# Nanobody design against a Phytoplasma integrase catalytic domain-containing protein

The target is an integrase catalytic domain-containing protein from Phytoplasma, and the sequence shown may be a single domain of it.

Target sequence: MQYYTEEMILNRQFLNLAKNMKATRPHQILCGGITEVYYQDKVLYVSVVLDTYSRKILAYYVSDYEGAPLIIDTIDKLNVFENDCIFHSYLKFPYYKLDVEEILETKNLIQSFEDRQGIQKGKSSPCTYLTSFFSSFKCECIYYGIPNPRTISKKVMIEAICKYMSYYNLERMHSSLNYATPDAFEKNILKS

Starting nanobody, numbered sequentially along the chain: QVQLQESGGGLVQAGSSLRLACAATGSDFDKRRNGWYRQAPGKQRGMVAIILSDGQTFYADSVKGRFTISRDNAKNTVYLQMNSLKPEDTATYYCHANQRDYSSGSLTVYRYWGQGTQVTVSS

Predicted structure:
């Protein structure tokens, strides 16, 4: 039995729960995304979950596979959120898969998708926070941090990515956070 | 254990209104996320409206301005007020609850579904 799965996906209702919203505390609006990192003519997928309030990377996973399993392995690293929390992403593979919706719900995350037309002029979106992160990641960790991408081993590349995630959360200061690190900013707010 | 019971469906003409109710059995109705989903024959179940534990509401674009989700915690009941009904609203409507549970010593999230109530809108 065959039918058009793309047409079924396009006819399924996907909501943008973050439209006209900005987070006012940690653990309200998260953004998920995947970027590619190349080494030895091969690819690694870096999946992240970013808190749009603190800019903190709450979870990440690096793999040579993609699809729903990559997102599931990323989300599994999160604790269950006590309050409802929006998980926002672009409407694209693999985020619209039902397996992804299932794992998000087990963490008290509510799936949200960017509008199909993309971010409209003059409008904010959780996706811009993730774009900013990937820009810094690509520049600082990959472009300037990996001098030998043609010869670096998979293990060493993954180790570099993991070290960058720790540096980003614990040591990298952000002017938008009044020069705090994402981790310090989150901890200060959660204490109050 | 939570059980959800939908009521209020039926056959109506286009332009009519209906009010669906979803009664929860059990004493622990606090801080739930609730939702209404619908499924037409041959389609996947899709979200219609949700109400978060803090009371914020969200709607599918196809029902925005016509449908209103609300919750009465004293009655352990979630409502969907459906105005200006269209034939395209014809579906089985399901109530959904996302319940936090601390009884295992750590936070667990359970999801519950009702059995569904049919809404048919004739032109």
């Amino acid at each position: 039995m065959q039918y058009y799965t793309e047409e079924m996906i396009l006819n399924r209702q996907f909501l943008n729960l973050a439209k006209n919203m900005k987070a006012t505390r940690p653990h309200q609006i998260l953004c998920g995304g995947i970027t590619e990192v190349y080494y030895q003519d091969k690819v690694l997928y870096v999946s992240v979950v970013l808190d749009t309030y603190s800019r903190k990377i709450l979870a990440y996973y690096v793999s040579d596979y993609e699809g729903a399993p990559l997102i599931i392995d990323t989300i599994d690293k999160l604790n269950v959120f006590e309050n409802d929390c929006i998980f926002h992403s672009y409407l694209k593979f693999p985020y619209y898969k039902l397996d992804v919706e299932e794992i998000l719900e087990t963490k008290n995350l509510i799936q949200s998708f960017e509008d199909r037309q993309g971010i409209q002029k003059g409008k904010s979106s959780p996706c811009t926070y993730l774009t900013s992160f990937f820009s810094s990641f690509k520049c600082e960790c990959i472009y300037y941090g990996i001098p030998n991408p043609r010869t670096i081993s998979k293990k060493v590349m993954i180790e570099a990515i993991c070290k960058y995630m720790s540096y980003y959360n614990l040591e990298r200061m952000h002017s938008s956070l009044n020069y705090a690190t994402p981790d310090a900013f989150e901890k200060n707010i959660l204490k109050s | 254990q939570v059980q959800l019971q939908e009521s209020g469906g039926g056959l109506v003409q286009a332009g009519s209104s209906l009010r669906l109710a979803c009664a929860a059995t059990g004493s622990d109705f606090d801080k739930r996320r609730n939702g209404w989903y619908r499924q037409a024959p041959g389609k996947q179940r899709g979200m219609v409206a949700i109400i978060l534990s803090d009371g914020q509401t969200f709607y599918a674009d196809s029902v925005k301005g016509r449908f209103t989700i609300s919750r009465d915690n004293a009655k352990n009941t979630v409502y969907l007020q459906m105005n200006s009904l269209k034939p395209e609203d014809t579906a089985t409507y399901y109530c959904h609850a996302n319940q936090r549970d601390y009884s295992s010593g750590s936070l667990t999230v359970y999801r519950y579904w009702g059995q569904g109530t049919q809404v048919t809108v004739s032109s």

All structures and outcomes here are computed predictions, and none is a laboratory measurement.

## CDR1 and CDR3 at the acidic surface

Trial 1 introduces Arg33Asn/Tyr102Phe/Arg111Tyr into the starting nanobody, which serves as the reference until a better design replaces it. The variant is predicted to bind far worse, and cannot be placed reliably on the target.

In the reference, Arg33 of CDR1 forms salt bridges with the target's Asp84 and Glu105, hydrogen bonds to its Asn108 and lies against its Ile110. In CDR3, Arg111 pairs with target Glu102, while Tyr102 only grazes target Glu82. Removing two positive charges from an acidic site is a plausible cause, although the three substitutions cannot be judged separately.

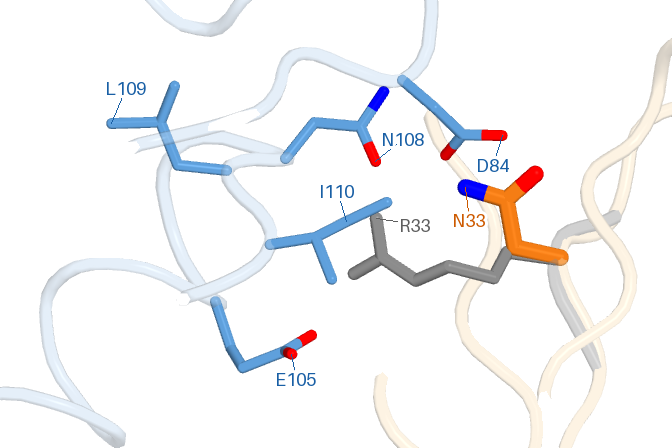
Arg33Asn is laid onto the reference pose near target Asp84, Glu105, Asn108 and Ile110, with the old side chain gray, the new one orange and the target's residues blue. Throughout, dashed lines are the polar contacts of just the one model drawn; some don't hold up in repeat predictions, and the text doesn't count them.

Trial 2 makes the single CDR3 substitution Leu107Tyr. The modelled interface deteriorates sharply. The binder's Leu107 rests against Val80 and Glu82 in a target loop, and with tyrosine there is no dependable binding arrangement. A rigid aromatic ring may fit poorly where the branched leucine sits.

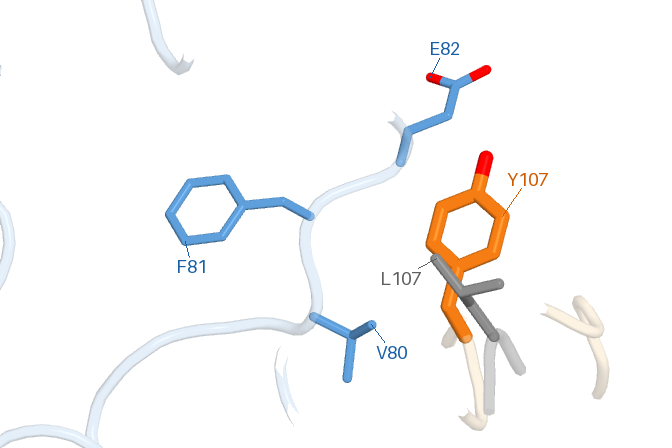
Leu107Tyr is shown beside target Val80, Phe81 and Glu82.

Trial 3 places a smaller residue at the same position, Leu107Thr. This too is a much poorer predicted binder, with an uncertain position on the target. Threonine is shorter and more polar than leucine and may not reach target Val80 well. Excess bulk alone cannot account for both results at this position.

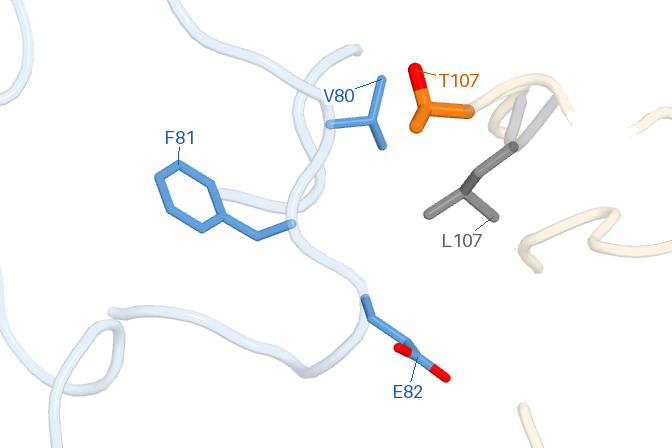
Leu107Thr is overlaid on the reference pose next to target Val80, Phe81 and Glu82.

Trial 4 combines Arg33Ser/Gln56Tyr/Leu107Ile, and predicted binding is far worse. No reliable complex emerges. Serine has neither the charge nor the length to reproduce the salt bridges of Arg33. Isoleucine keeps the binder's position 107 hydrophobic but moves the branch closer to the backbone, and Gln56 of CDR2 has only a glancing contact with target Met21 to lose. The arginine is a likely suspect, but the trial does not isolate it.

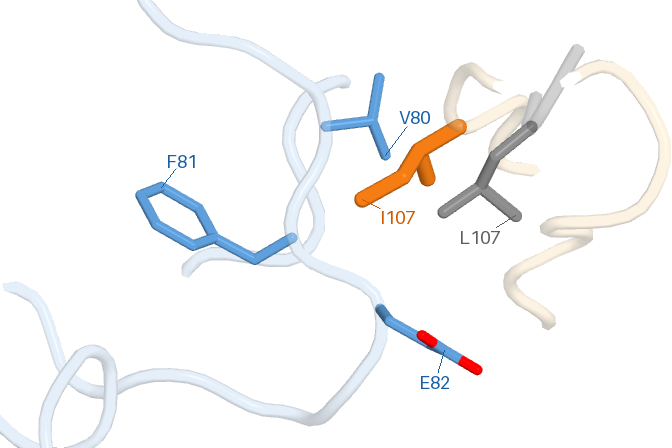
Leu107Ile, placed on the reference pose, is drawn with target Val80, Phe81 and Glu82.

Trial 5 tests Arg100Lys in CDR3. The result is a better predicted binder. Arg100 lies against target Glu82 and hydrogen bonds to its backbone; lysine keeps that bond and the positive charge while giving up the packing. These contacts do not explain the gain. Lys100 is carried forward in the new reference.

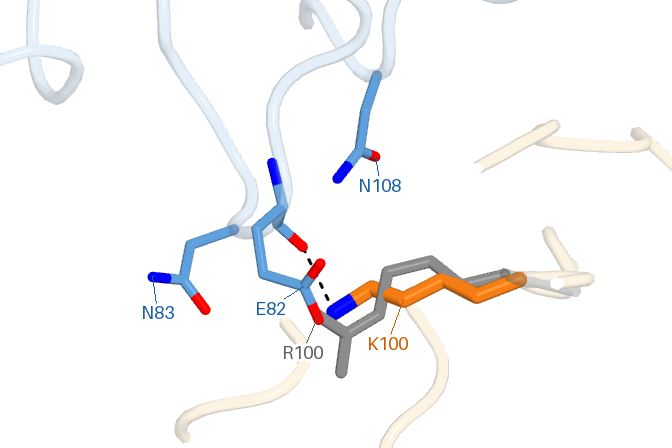
Arg100Lys appears with target Glu82, Asn83 and Asn108.

Trial 6 adds Leu107Arg to this reference. The variant is predicted to bind much worse, and its placement on the target is unresolved. A positive charge might seem suited to the neighbouring target Glu82, but here it does not make up for replacing the leucine that covers target Val80 and Glu82. In this setting, the fit of that side chain appears to matter more than its charge.

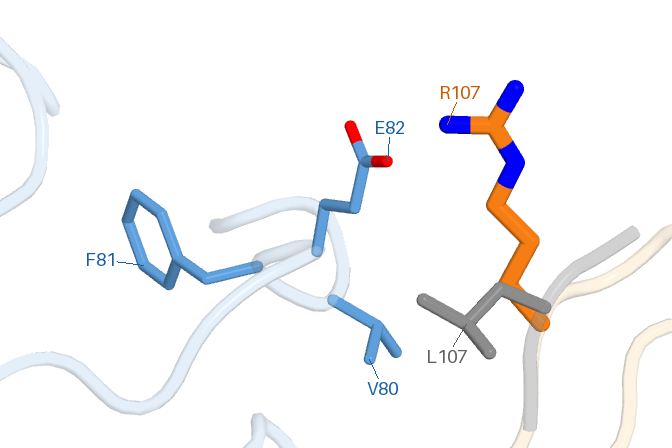
Leu107Arg is shown alongside target Val80, Phe81 and Glu82.

## CDR3 and CDR2 between the target's loop and helix

Trial 7 alters CDR3 with Asn98Gln/Val109Gln/Arg111Tyr. The modelled interface deteriorates severely, leaving no trustworthy pose.

In the reference, the binder's Asn98 hydrogen bonds to target Asn108, and Val109 sits against target Val80 and Asn108. Arg111 lies along Glu102 and Glu105 of a target helix and forms a salt bridge with Glu102. The substitutions lengthen a hydrogen-bonding side chain, make a hydrophobic one polar and remove a charge. Any of these could contribute.

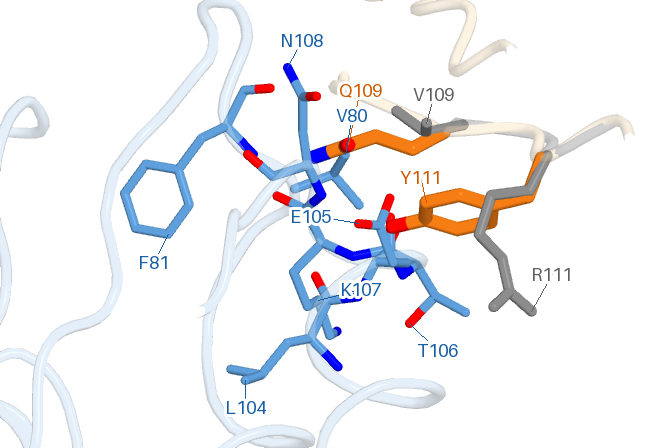
Val109Gln and Arg111Tyr are superimposed on the reference pose near target Val80, Glu105, Thr106 and Asn108.

Trial 8 applies Leu52Asn/Tyr59Leu/Val109Asn and yields a far poorer predicted binder. Again the complex is ill defined. Leu52 of CDR2 normally lies against target Asp84 and Ile110, whereas Tyr59 scarcely reaches target Leu15. With Val109 also replaced, two hydrophobic packing residues become polar amides. Burying an amide is costly unless it finds hydrogen-bond partners, which may explain the decline.

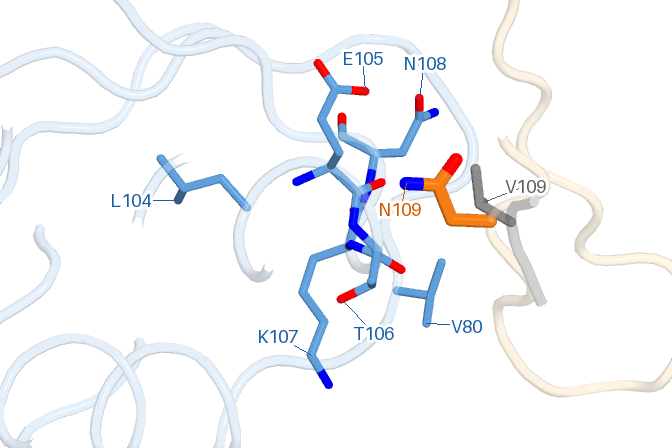
Val109Asn is set onto the reference pose with target Val80, Thr106 and Asn108 nearby.

Trial 9 brings together Ser53Val/Tyr102Lys/Leu107Arg. The modelled interface improves greatly, and all three substitutions enter the reference.

By this stage the binder's Tyr102 packs against and hydrogen bonds to target Glu82. Lysine instead forms a salt bridge with Glu82 and hydrogen bonds to its backbone and to target Asn83. Arg107 keeps the contact with target Val80, probably through its aliphatic stem, but leaves Glu82. Val53 in CDR2 loses serine's side-chain hydrogen bond to target Asp84 and retains the backbone one.

Other contacts shift as well. The binder's Arg33 gives up its salt bridge with target Glu105 and gains a hydrogen bond to the backbone of target Leu109. Framework residues Arg38 and Ala60 meet target Gln13 and Leu15, respectively. Lys100 loses its bond to the backbone of target Glu82, and Ile50 leaves target Leu17.

Leu107Arg was strongly unfavorable alone in trial 6, so its effect depends on its companions. Lys102 may free position 107 by taking over at Glu82, but no single substitution can be credited with the gain.

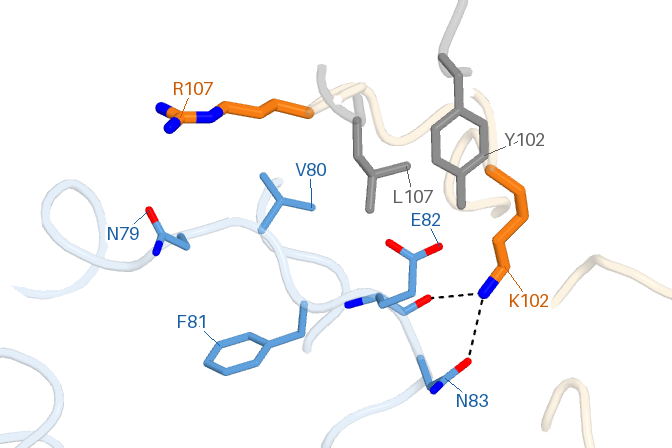
Leu107Arg and Tyr102Lys are shown with target Val80, Phe81, Glu82 and Asn83.

Trial 10 makes the conservative substitution Arg111Lys. Predicted binding becomes much worse. Locally the change looks harmless: Arg111 now simply lies against target Glu105, and lysine keeps that contact and adds a salt bridge to it.

The losses occur elsewhere. The binder's Arg33 no longer bonds to the backbone of target Leu109, and framework residues Arg38 and Gln44 separate from target Gln13 and Tyr4. Arginine may help set the angle of the whole nanobody in a way that lysine cannot.

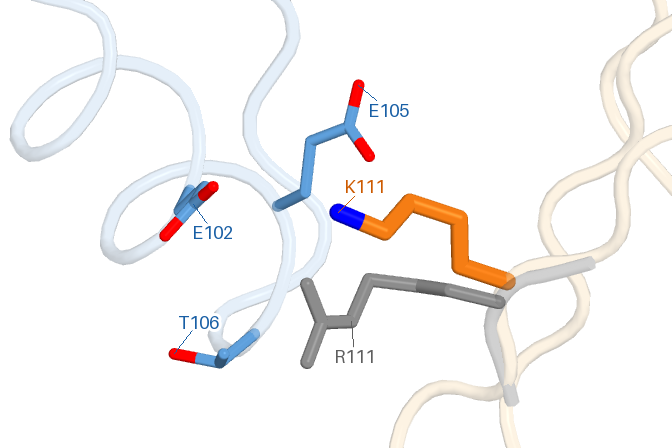
Arg111Lys is drawn next to target Glu102, Glu105 and Thr106.

## CDR2 and the adjoining framework

Trial 11 tests Leu52Met. Predicted binding is essentially unchanged, and the reference keeps leucine. Methionine lies against the same target residues, Asp84 and Ile110, although framework Met47 loses a contact with target Gln111. The site seems to accept either hydrophobic side chain of about this size.

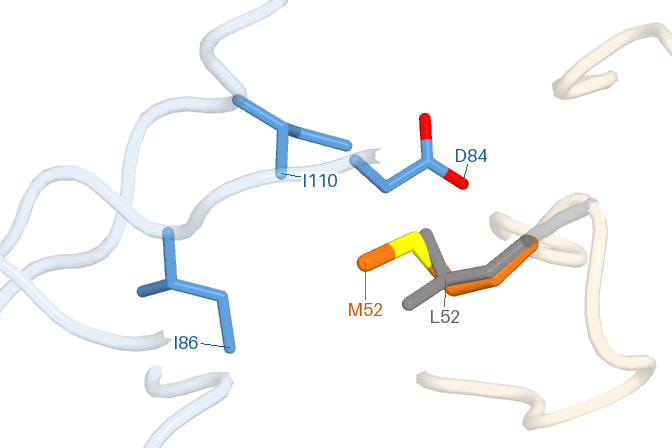
Leu52Met is shown near target Asp84, Ile86 and Ile110.

With Ile50Ala in trial 12, the nanobody is predicted to bind better, and this variant becomes the reference. Neither side chain contributes much directly: isoleucine brushes target Leu15, and alanine brushes target Ile110.

The surrounding framework, however, rearranges its contacts. Tyr37 gains a hydrogen bond to target Glu101, and Val48 meets target Gln13. Met47 moves against target Ile110, giving up its backbone hydrogen bond with target Gln13 and its contact with target Gln111. Removing bulk may let this face of the nanobody settle more comfortably.

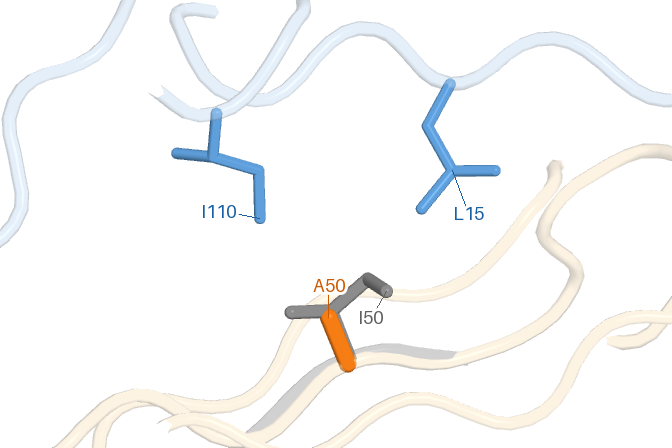
Ile50Ala appears with target Leu15 and Ile110.

Trial 13 introduces Ala50Ser/Phe58Lys/Arg111Thr. This is a far poorer predicted binder, with no settled position on the target. The binder's Phe58 covers target Leu17 and Met21, a hydrophobic patch ill suited to a charged lysine. Threonine cannot reproduce the reach of Arg111 along target Glu102 and Glu105, or its present salt bridge with Glu105. Ala50Ser alters only a marginal contact, but its share of the outcome is unknown.

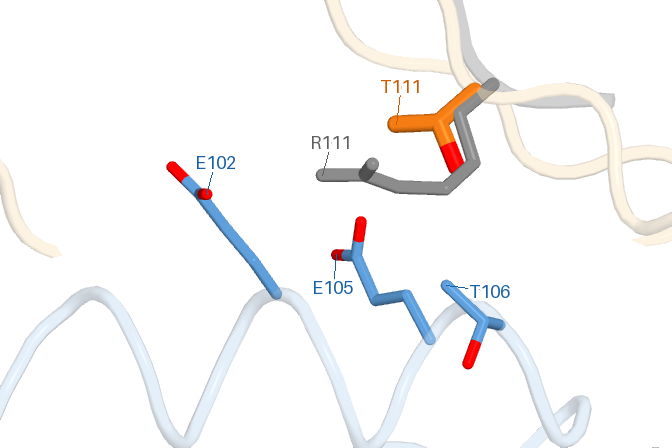
Arg111Thr is laid onto the reference pose beside target Glu102, Glu105 and Thr106.

## CDR3 and CDR1 around target Asn108

Trial 14 makes Val109Asn alone. The modelled interface deteriorates markedly. Like valine in the current reference, asparagine lies against target Thr106 and Asn108, and it adds a backbone-to-backbone hydrogen bond with Thr106. The binder also gains salt bridges from Arg33 to target Glu105 and from Arg111 to target Glu101, and a hydrogen bond from Asn98 to target Glu105.

Meanwhile, framework residues Tyr37, Arg38 and Gln44 lose their respective contacts with target Glu101, Gln13 and Tyr4. As in trial 10, new polar bonds accompany a worse prediction when the framework pulls away, which suggests that the overall seating matters more.

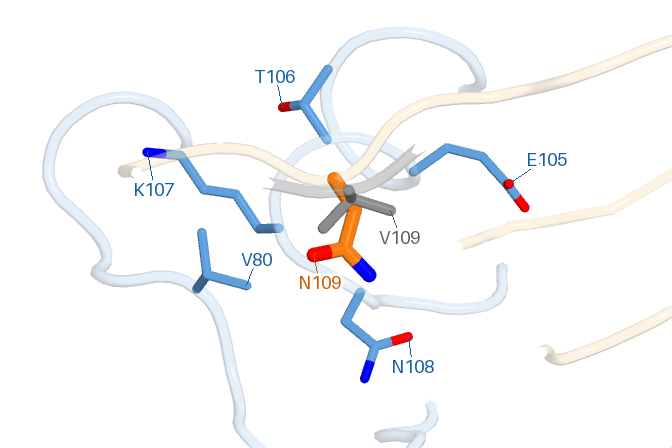
Val109Asn is shown among target Val80, Glu105, Thr106 and Asn108.

Trial 15 turns to CDR1 with Arg33Phe. The nanobody is predicted to bind far worse and cannot be docked with any certainty. In the reference, Arg33 lies against target Asp84 and Ile110, forms a salt bridge with Asp84 and hydrogen bonds to the backbone of target Leu109. Phenylalanine could offer packing, but neither polar interaction.

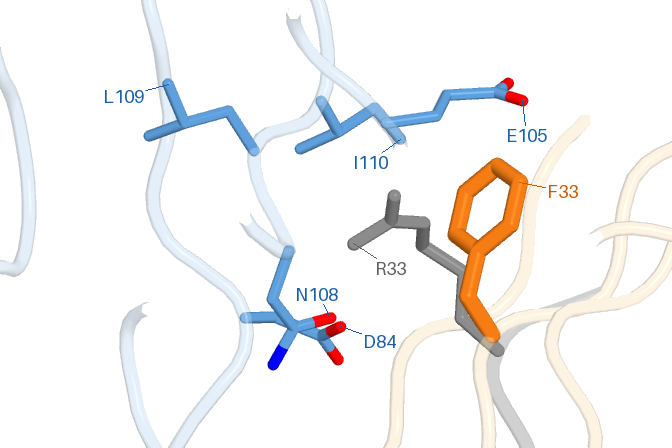
Arg33Phe is overlaid on the reference pose near target Asp84, Leu109 and Ile110.

Trial 16 tests Arg33Lys. It also gives a much poorer predicted binder with no reliable pose, so positive charge alone is insufficient. Arginine's broad guanidinium group can donate hydrogen bonds in several directions, and may reach both target Asp84 and the Leu109 backbone where lysine's single amino group cannot.

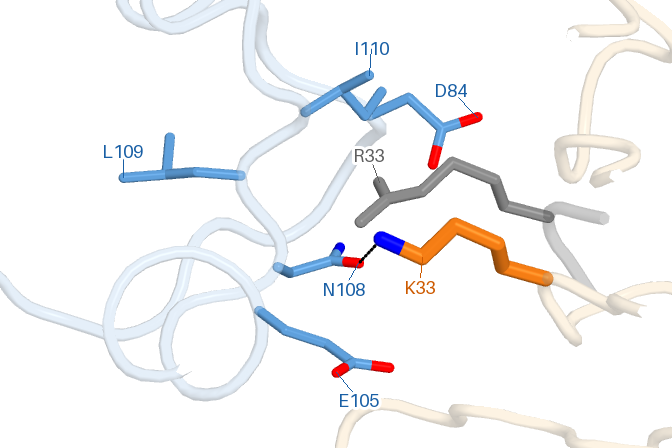
Arg33Lys is drawn with target Asp84, Asn108, Leu109 and Ile110.

## The complete interface

The best design comes from trial 12 and carries Ile50Ala/Ser53Val/Arg100Lys/Tyr102Lys/Leu107Arg. It is predicted to bind far better than the starting nanobody, with a confidently modelled interface.

Final sequence: QVQLQESGGGLVQAGSSLRLACAATGSDFDKRRNGWYRQAPGKQRGMVAAILVDGQTFYADSVKGRFTISRDNAKNTVYLQMNSLKPEDTATYYCHANQKDKSSGSRTVYRYWGQGTQVTVSS

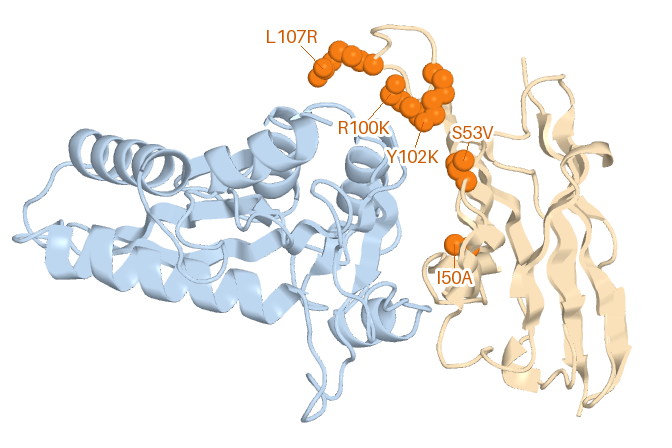
The whole final complex shows the target in pale blue and the binder in pale orange, with side chains that differ from the start as orange spheres.

The predictions favor positive side chains facing the target's acidic residues, with the particular side chain mattering. The binder needs arginine at 33, for target Asp84 and the Leu109 backbone, and at 111, along target Glu102 and Glu105. Lysine substitutes poorly at both, yet Lys100 and Lys102 suit the loop around target Glu82. Arg107 covers target Val80, but is supported only in the company of Val53 and Lys102.

Between these charges, the models favor hydrophobic packing: leucine or methionine at 52 against target Ile110, and valine at 109 against target Thr106 and Asn108. Phe58 covers target Leu17 and Met21, though it is never tested alone. A small alanine at 50 appears to help the framework engage, with Tyr37 at target Glu101 and Glu105, Arg38 and Val48 at target Gln13, Gln44 at target Tyr4, and Met47 at target Leu15 and Ile110.

The predictions argue against replacing Arg33 or Arg111, making position 109 polar, changing Leu107 in isolation, or gaining local polar bonds at the expense of the framework's contact with the target.